# Side-chain preferences of a nanobody against an archaeal THUMP domain

The starting design is a 126-residue nanobody that sits across a helix, a strand and adjoining loops of its target, the THUMP domain of a probable tRNA sulfurtransferase from *Sulfurisphaera tokodaii*. All structures and binding effects described here are inferred by computation, not observed.

Target sequence: KGDFSKLSKVFGIASFSPADVISFSKLQDIVDFVKNKYAEKVKGKKFAIRVRRVGKHNFTSLDAAKVIGSSLYPYSSGVDLENPEIEIHVDIRQDYAYVYDKV

Starting design: EVQLLESGGGEVQPGGSLRLSCAASGFSFSDYYLSWYRQAPGKQREWVSTITGSGLTEYAESVKGRFTISRDNAKNTLYLQMSSLRAEDTAVYYCAAALLYYPVDGRENEDSYDYWGQGTLVTVKP

This is the structural model for those sequences.
């Protein structure tokens, strides 16, 4: 057994977190949860957002990524869409969402 | 206050060259997708070129091989080097900046841009 976080850095091996499942009625509910979960984790890091959306909503995946991303940007070192140090995933269903990350 | 300011426009003969600049104040370009758009008299605004935060470039077919987009993040400035200019390049040229948090294929829609400049006129004489 070794230090898996050190191995990931050395070899560039990505790892996924377990997903949180949240209920929502409006996009801001998702934004608030994601900000609370990730504001500290993006500190000193470049990040990117990935949104998948299935269902009928008054917003698009693009809208969601923009709002979620802008809530985290002030805590981060910026964005890197090609090689983020942390990739935040939000899989949106009709009234619930999965939130997880890939490092 | 956030502002984008274009410069470098003017009159030029066909086949000539111009270099446009777009200086940002009130924010840092470094993470932004940057684009040039142009609008000829009586026509809709059209996309010209984009440079990403990582430096990848794309060009409209009508300008490919003649125009070069570049950025200098230290000077907070976007450039468009225009060569082999033609009468159809006559237009007001606008710079635009968007902060994007997700990867996209191809160019962005105009509605995605956070900031726009006021434009600089390029006239290619007949």

Numbering is sequential along each chain and follows no antibody scheme. In the binder's CDR3, L99, Y101 and Y102 lie along the target helix, Y101 and P103 meet the strand, and D114 forms a salt bridge with target K66. In CDR1, D31 hydrogen-bonds to target Y73 and Y33 rests on target L81, while S54 of CDR2 hydrogen-bonds to target E82. Each round edits the running best, initially this design.

## 1. L100→I + Y101→S

In CDR3, L100 grazes target K66, V79 and L81. Y101 nestles among target F47, I49, K66, G69, S70, Y73 and V79, pairing backbones with I49. The combination is predicted to be strongly unfavorable and is dropped.

The variant cannot be placed reliably. Loss of the well-surrounded ring is a likely cause, although the two edits are not separated.

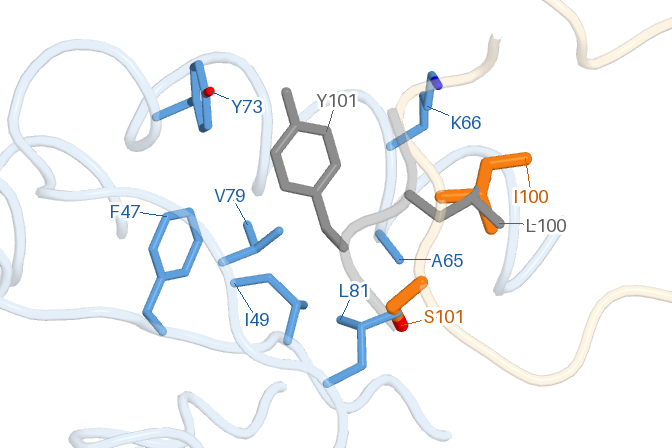
L100→I + Y101→S laid onto the earlier pose near target F47, I49 and Y73, with old side chains gray, new ones orange and target residues blue. Throughout, dashed lines are the polar contacts of just the one model drawn; the discussion ignores those that don't recur across predictions.

## 2. L99→Q

L99 in CDR3 leans on target Y73 and makes a backbone hydrogen bond to target K66. Predicted affinity is compromised, so leucine stays.

No dependable pose emerges. A polar amide probably suits the tyrosine ring less well than leucine's hydrocarbon does.

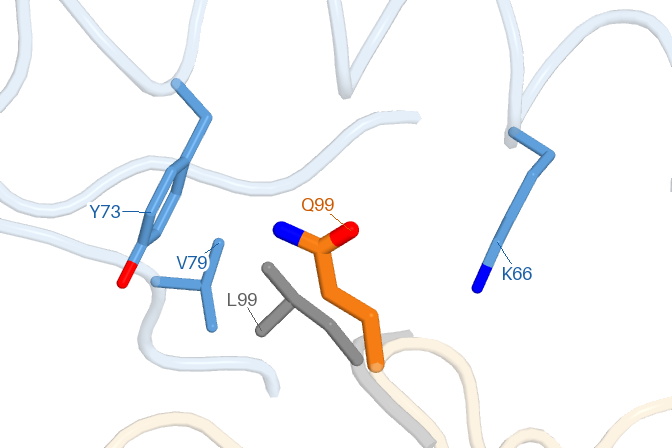
L99→Q laid onto the earlier pose, with target K66, Y73 and V79.

## 3. P103→S

P103 in CDR3 rests against target R50. The modelled binder is likely looser than the running best and is set aside.

Its placement is uncertain. Proline restricts the backbone, so serine may leave the loop less ready to fit the target.

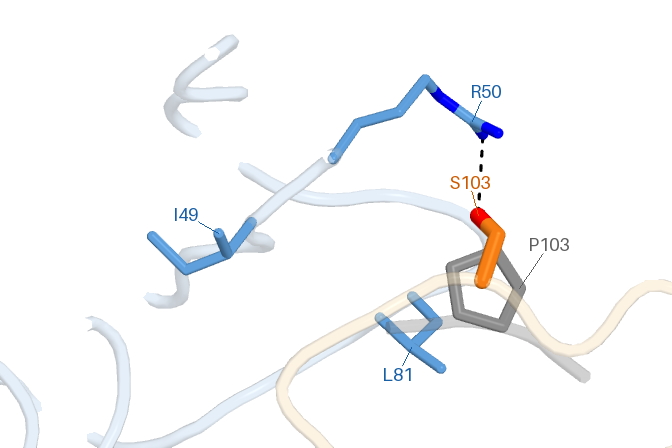
P103→S beside target I49, R50 and L81.

## 4. Y101→F

Binder Y101 occupies the site between the target's helix, strand residues F47 and I49, and loop residue V79. The edit is predicted to stabilize the complex and is carried forward.

F101 keeps the same neighbors and the backbone bond to target I49. Only the hydroxyl is removed, which suggests that this largely nonpolar site prefers a ring with no polar group to bury.

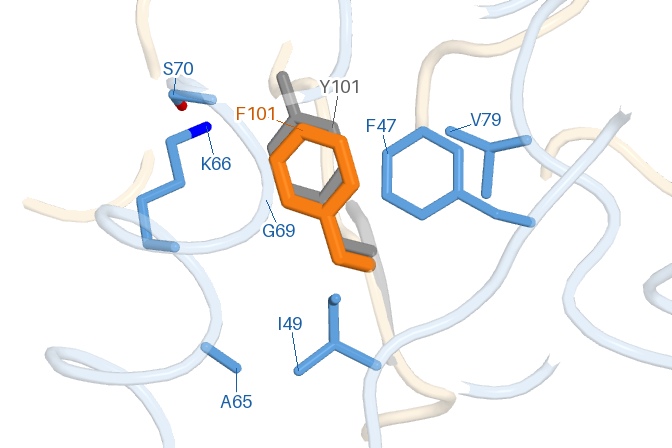
Y101→F among target F47, I49, K66, G69 and V79.

## 5. D31→T + S54→R

D31 in CDR1 and S54 in CDR2 hydrogen-bond to target Y73 and E82, respectively. Under these edits, computed binding is far worse, and neither is kept.

The model finds no convincing arrangement. Threonine may fail to replace aspartate's bond, or arginine may be too bulky for serine's place despite the acidic partner.

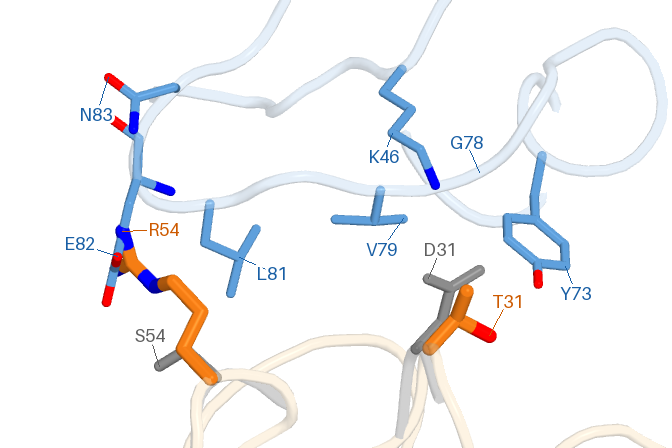
D31→T + S54→R laid onto the earlier pose, near target K46, Y73 and E82.

## 6. S28→V + L56→R

S28 in CDR1 has no persistent target contact, and L56 in CDR2 only brushes target E82. The pair is predicted to be favorable, and both edits enter the running best.

R56 forms a salt bridge with target E82 and V28 lightly meets target Y73, while binder V104 loses its packing against target L62. The charge pair is a plausible source of the gain, but neither edit is tested alone.

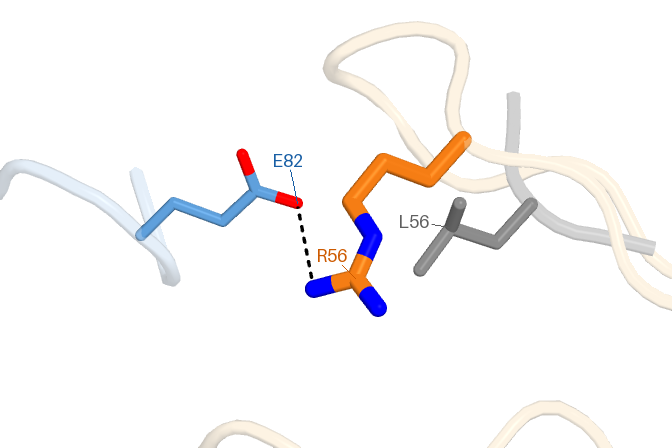
L56→R beside target E82.

## 7. L100→W

Binder L100 now makes only glancing contact with target V79 and L81. Predicted affinity is severely compromised, and the edit is rejected.

W100 lies against target F47, K66, G69, S70, Y73 and V79, and the pose shifts. Binder D31 gains a salt bridge to target K46, and binder T52 meets target E82. However, D31 no longer packs against target Y73 and V79, and binder L99 loses its backbone bond. Tryptophan apparently competes for the surface that binder F101 uses, so its added contacts come at a cost.

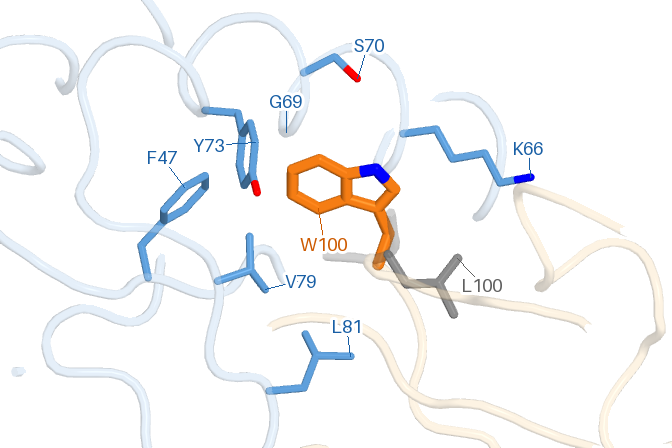
L100→W among target F47, K66, Y73, V79 and L81.

## 8. P103→K

Binder P103 sits against target R50. The modelled binder is likely on par with the running best, which stays unchanged.

K103 lies along target L81 and forms a salt bridge with target E82, while binder S54 loses its bond to that glutamate. The gains and losses may cancel, with lysine's reach offering a compensation for proline that serine cannot.

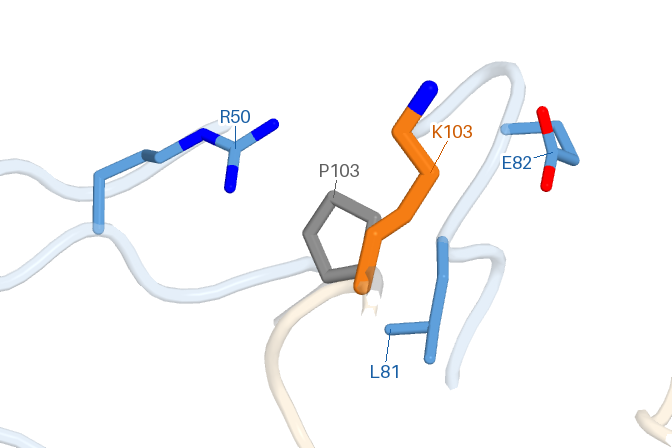
P103→K with target R50, L81 and E82.

## 9. R56→N + L100→R

Binder R56 pairs with target E82, and binder L100 skims target V79 and L81. The edits are predicted to leave the complex about as stable as before and are not adopted.

N56 hydrogen-bonds to target E82, and R100 retains the same light contacts. A neutral bond may suffice at position 56, although opposing effects of the two edits cannot be excluded.

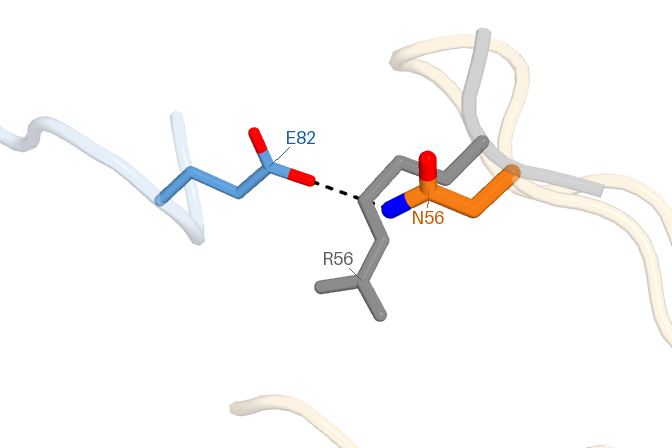
R56→N beside target E82.

## 10. D31→N + R56→G

Binder D31 hydrogen-bonds to target Y73 and rests on both it and target V79, while binder R56 bridges to target E82. With these edits, expected binding is much worse, and both are discarded.

N31 keeps the hydrogen bond but not the packing, and G56 makes no lasting contact. Either loss could contribute, as could glycine's flexibility.

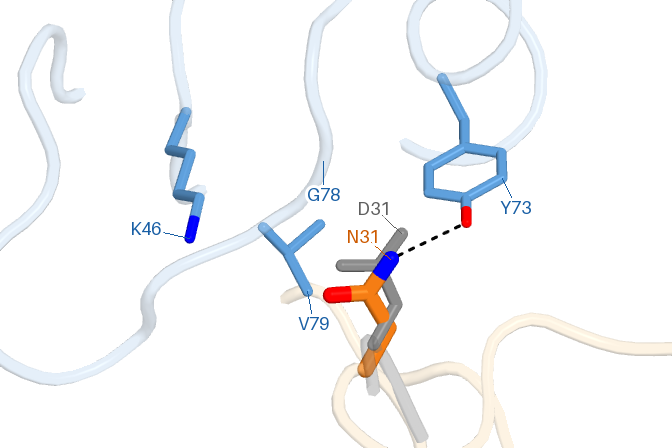
D31→N near target K46, Y73, G78 and V79.

## 11. L99→Y

Binder L99 contacts target Y73 and bonds through its backbone to target K66. The edit is predicted to be highly unfavorable, and leucine remains.

No trustworthy pose is obtained. The larger ring may not fit, which, together with the glutamine result, suggests a need for a medium-sized nonpolar side chain.

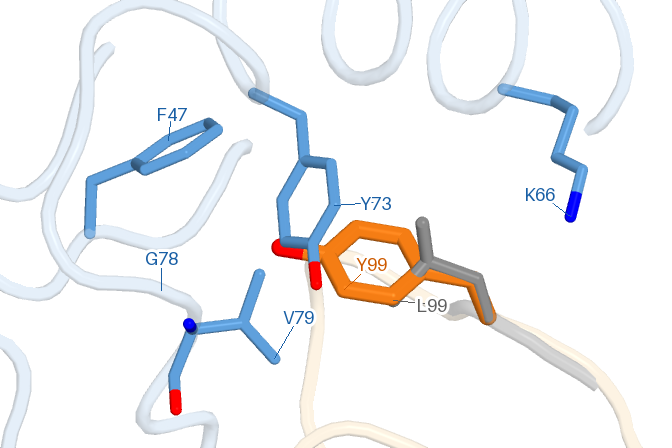
L99→Y laid onto the earlier pose, with target F47, K66, Y73 and V79.

## 12. D31→N + L99→I

Binder D31 and L99 both engage target Y73, from CDR1 and CDR3. Computed affinity is heavily compromised, so the running best stands.

The variant's position is unresolved. Both edits look conservative, but one removes a charge and the other moves a branch closer to the backbone. Their separate costs are unknown.

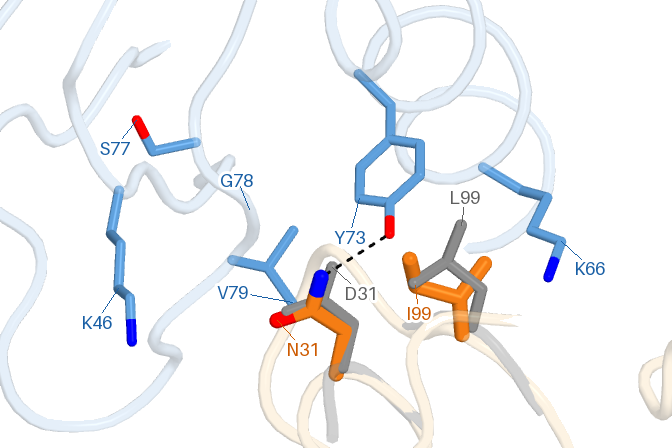
D31→N + L99→I near target K46, K66, Y73 and V79.

## 13. F101→Q

Binder F101 fills the site lined by target F47, I49, Y73 and V79. The modelled binder is likely far looser than the running best and is not retained.

It lacks a reliable pose. Glutamine probably cannot replace the ring's broad surface, and it brings polar atoms into nonpolar surroundings.

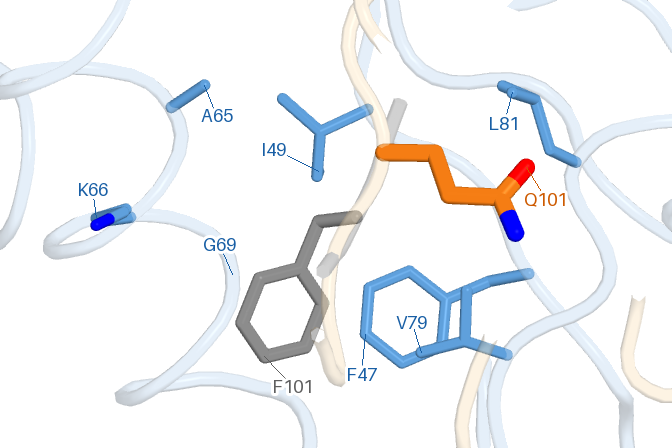
F101→Q among target F47, I49, K66 and V79.

## 14. D31→Y

Binder D31 bonds to target Y73 and lies against target V79. The edit is predicted to destabilize the complex greatly, and aspartate is kept.

Y31 packs against target Y73, G78 and V79 and hydrogen-bonds to the backbone of target S77. The bond to Y73 is gone, as is the bridge from binder R56 to target E82. Accommodating the ring may therefore disturb a neighboring binder loop.

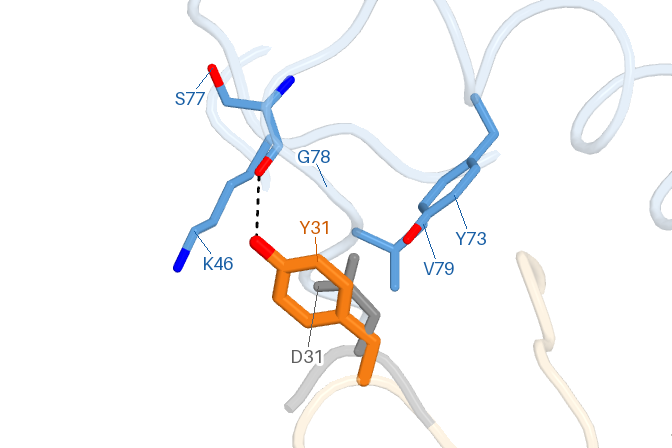
D31→Y with target Y73, S77, G78 and V79.

## 15. Y102→V

Y102 in CDR3 covers L62 and A65 of the target helix. Under this edit, predicted binding is far worse, so tyrosine stays.

New contacts cannot be assigned with confidence. Valine is hydrophobic but probably too short to cover the same patch.

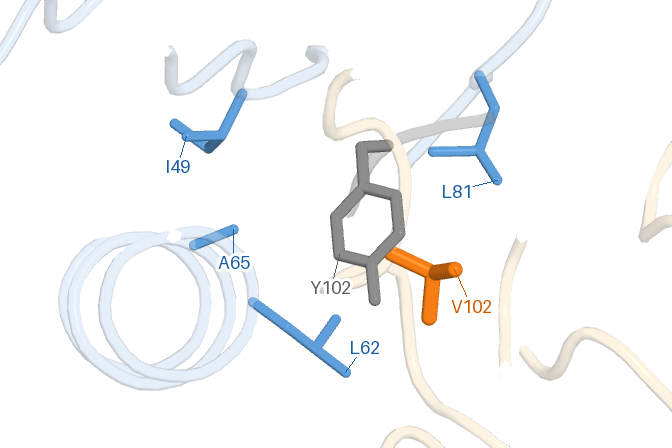
Y102→V near target I49, L62, A65 and L81.

## 16. L100→M

Binder L100 just reaches target V79 and L81. The edit is computed to be favorable and joins the running best.

M100 touches the same residues just as lightly, while binder S112 gains a backbone hydrogen bond to target K66. The flexible, unbranched side chain may let CDR3 settle better, making the benefit indirect.

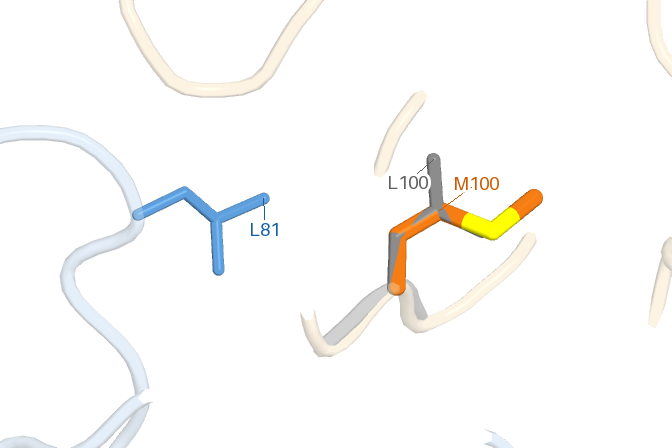
L100→M beside target L81.

## 17. F101→D

Binder F101 lies between target F47 and I49 and the helix around target G69. Predicted affinity is sharply compromised, and phenylalanine is retained.

The model settles on no credible placement. Burying a carboxylate here would probably strip it of water while also sacrificing the ring's packing.

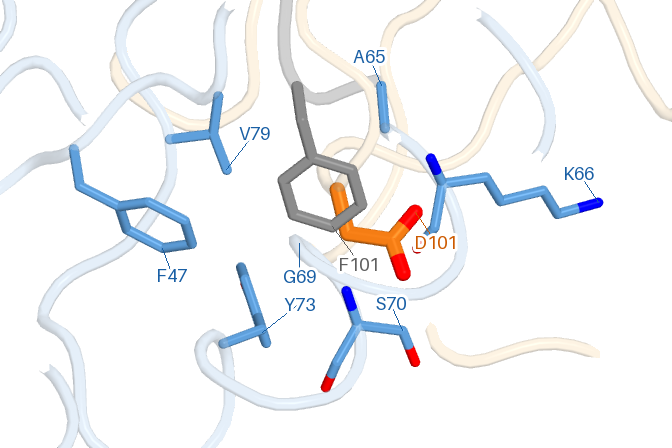
F101→D among target F47, K66, G69, Y73 and V79.

## 18. E108→L

E108 in CDR3 makes no sustained contact with the target. The modelled binder is likely tighter than the running best and replaces it.

L108 makes no sustained contact either, so the contacts do not explain the gain.

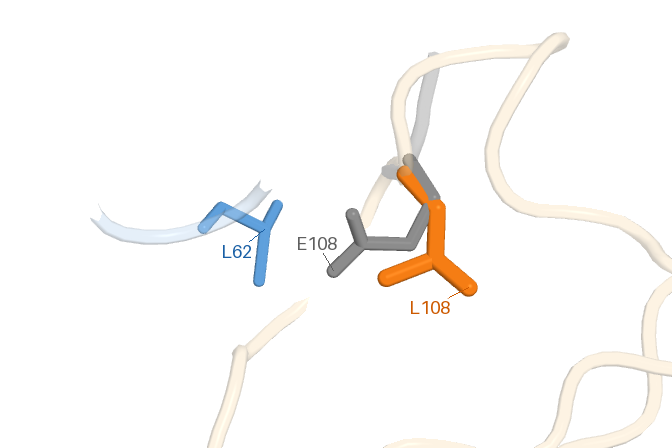
E108→L with target L62.

## 19. F101→D

With L108 in place, binder F101 still holds its site and its backbone bond to target I49. The edit is predicted to destabilize the complex severely and is dropped.

The nanobody takes a different pose, in which D101 has no stable target contact. This again suggests that the site does not accept a small, charged side chain.

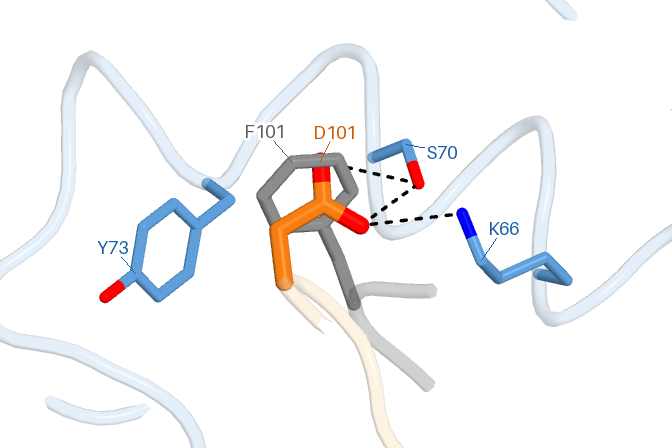
F101→D with the old binder laid onto the new pose, near target K66, S70 and Y73.

## What the target favors

The overall best design carries S28→V + L56→R + L100→M + Y101→F + E108→L. It is predicted to bind far better than the start, with a confidently modelled interface.

Final design: EVQLLESGGGEVQPGGSLRLSCAASGFVFSDYYLSWYRQAPGKQREWVSTITGSGRTEYAESVKGRFTISRDNAKNTLYLQMSSLRAEDTAVYYCAAALMFYPVDGRLNEDSYDYWGQGTLVTVKP

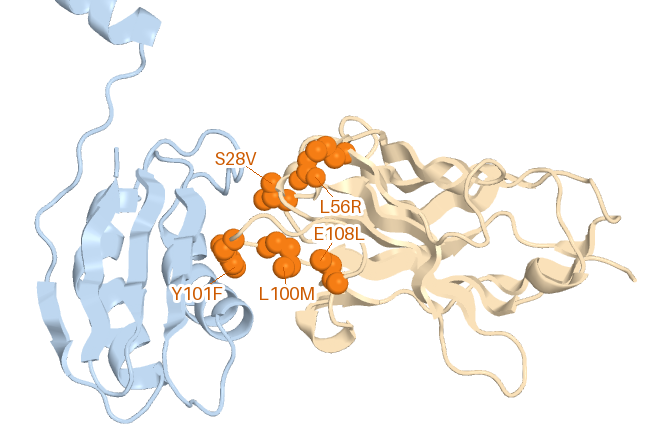
The final complex, with the target pale blue, the binder pale orange and side chains that differ from the start as orange spheres.

The predictions favor an interface centered on phenylalanine at binder position 101, set between helix and strand and backbone-bonded to target I49. Beside it, they favor leucine at 99 against target Y73 and tyrosine at 102 over target A65. Position 103 accepts lysine or proline, the latter resting on target L81 in the final model. Methionine is preferred at 100, and leucine over glutamate at 108 for no evident reason.

Around this center, the favored design keeps aspartate at binder position 31 against target Y73, and binder Y33 on target L81. It meets target E82 with serine at 54 and arginine at 56, where asparagine may also serve. Binder D114 and the backbone of S112 hold target K66, although binder D111 remains near the like-charged target D63.

The predictions argue against polar or charged replacements for the ring at 101, glutamine or tyrosine at 99, large rings at 31 or 100, valine at 102 and serine at 103. They favor preserving this network over adding contacts that displace it.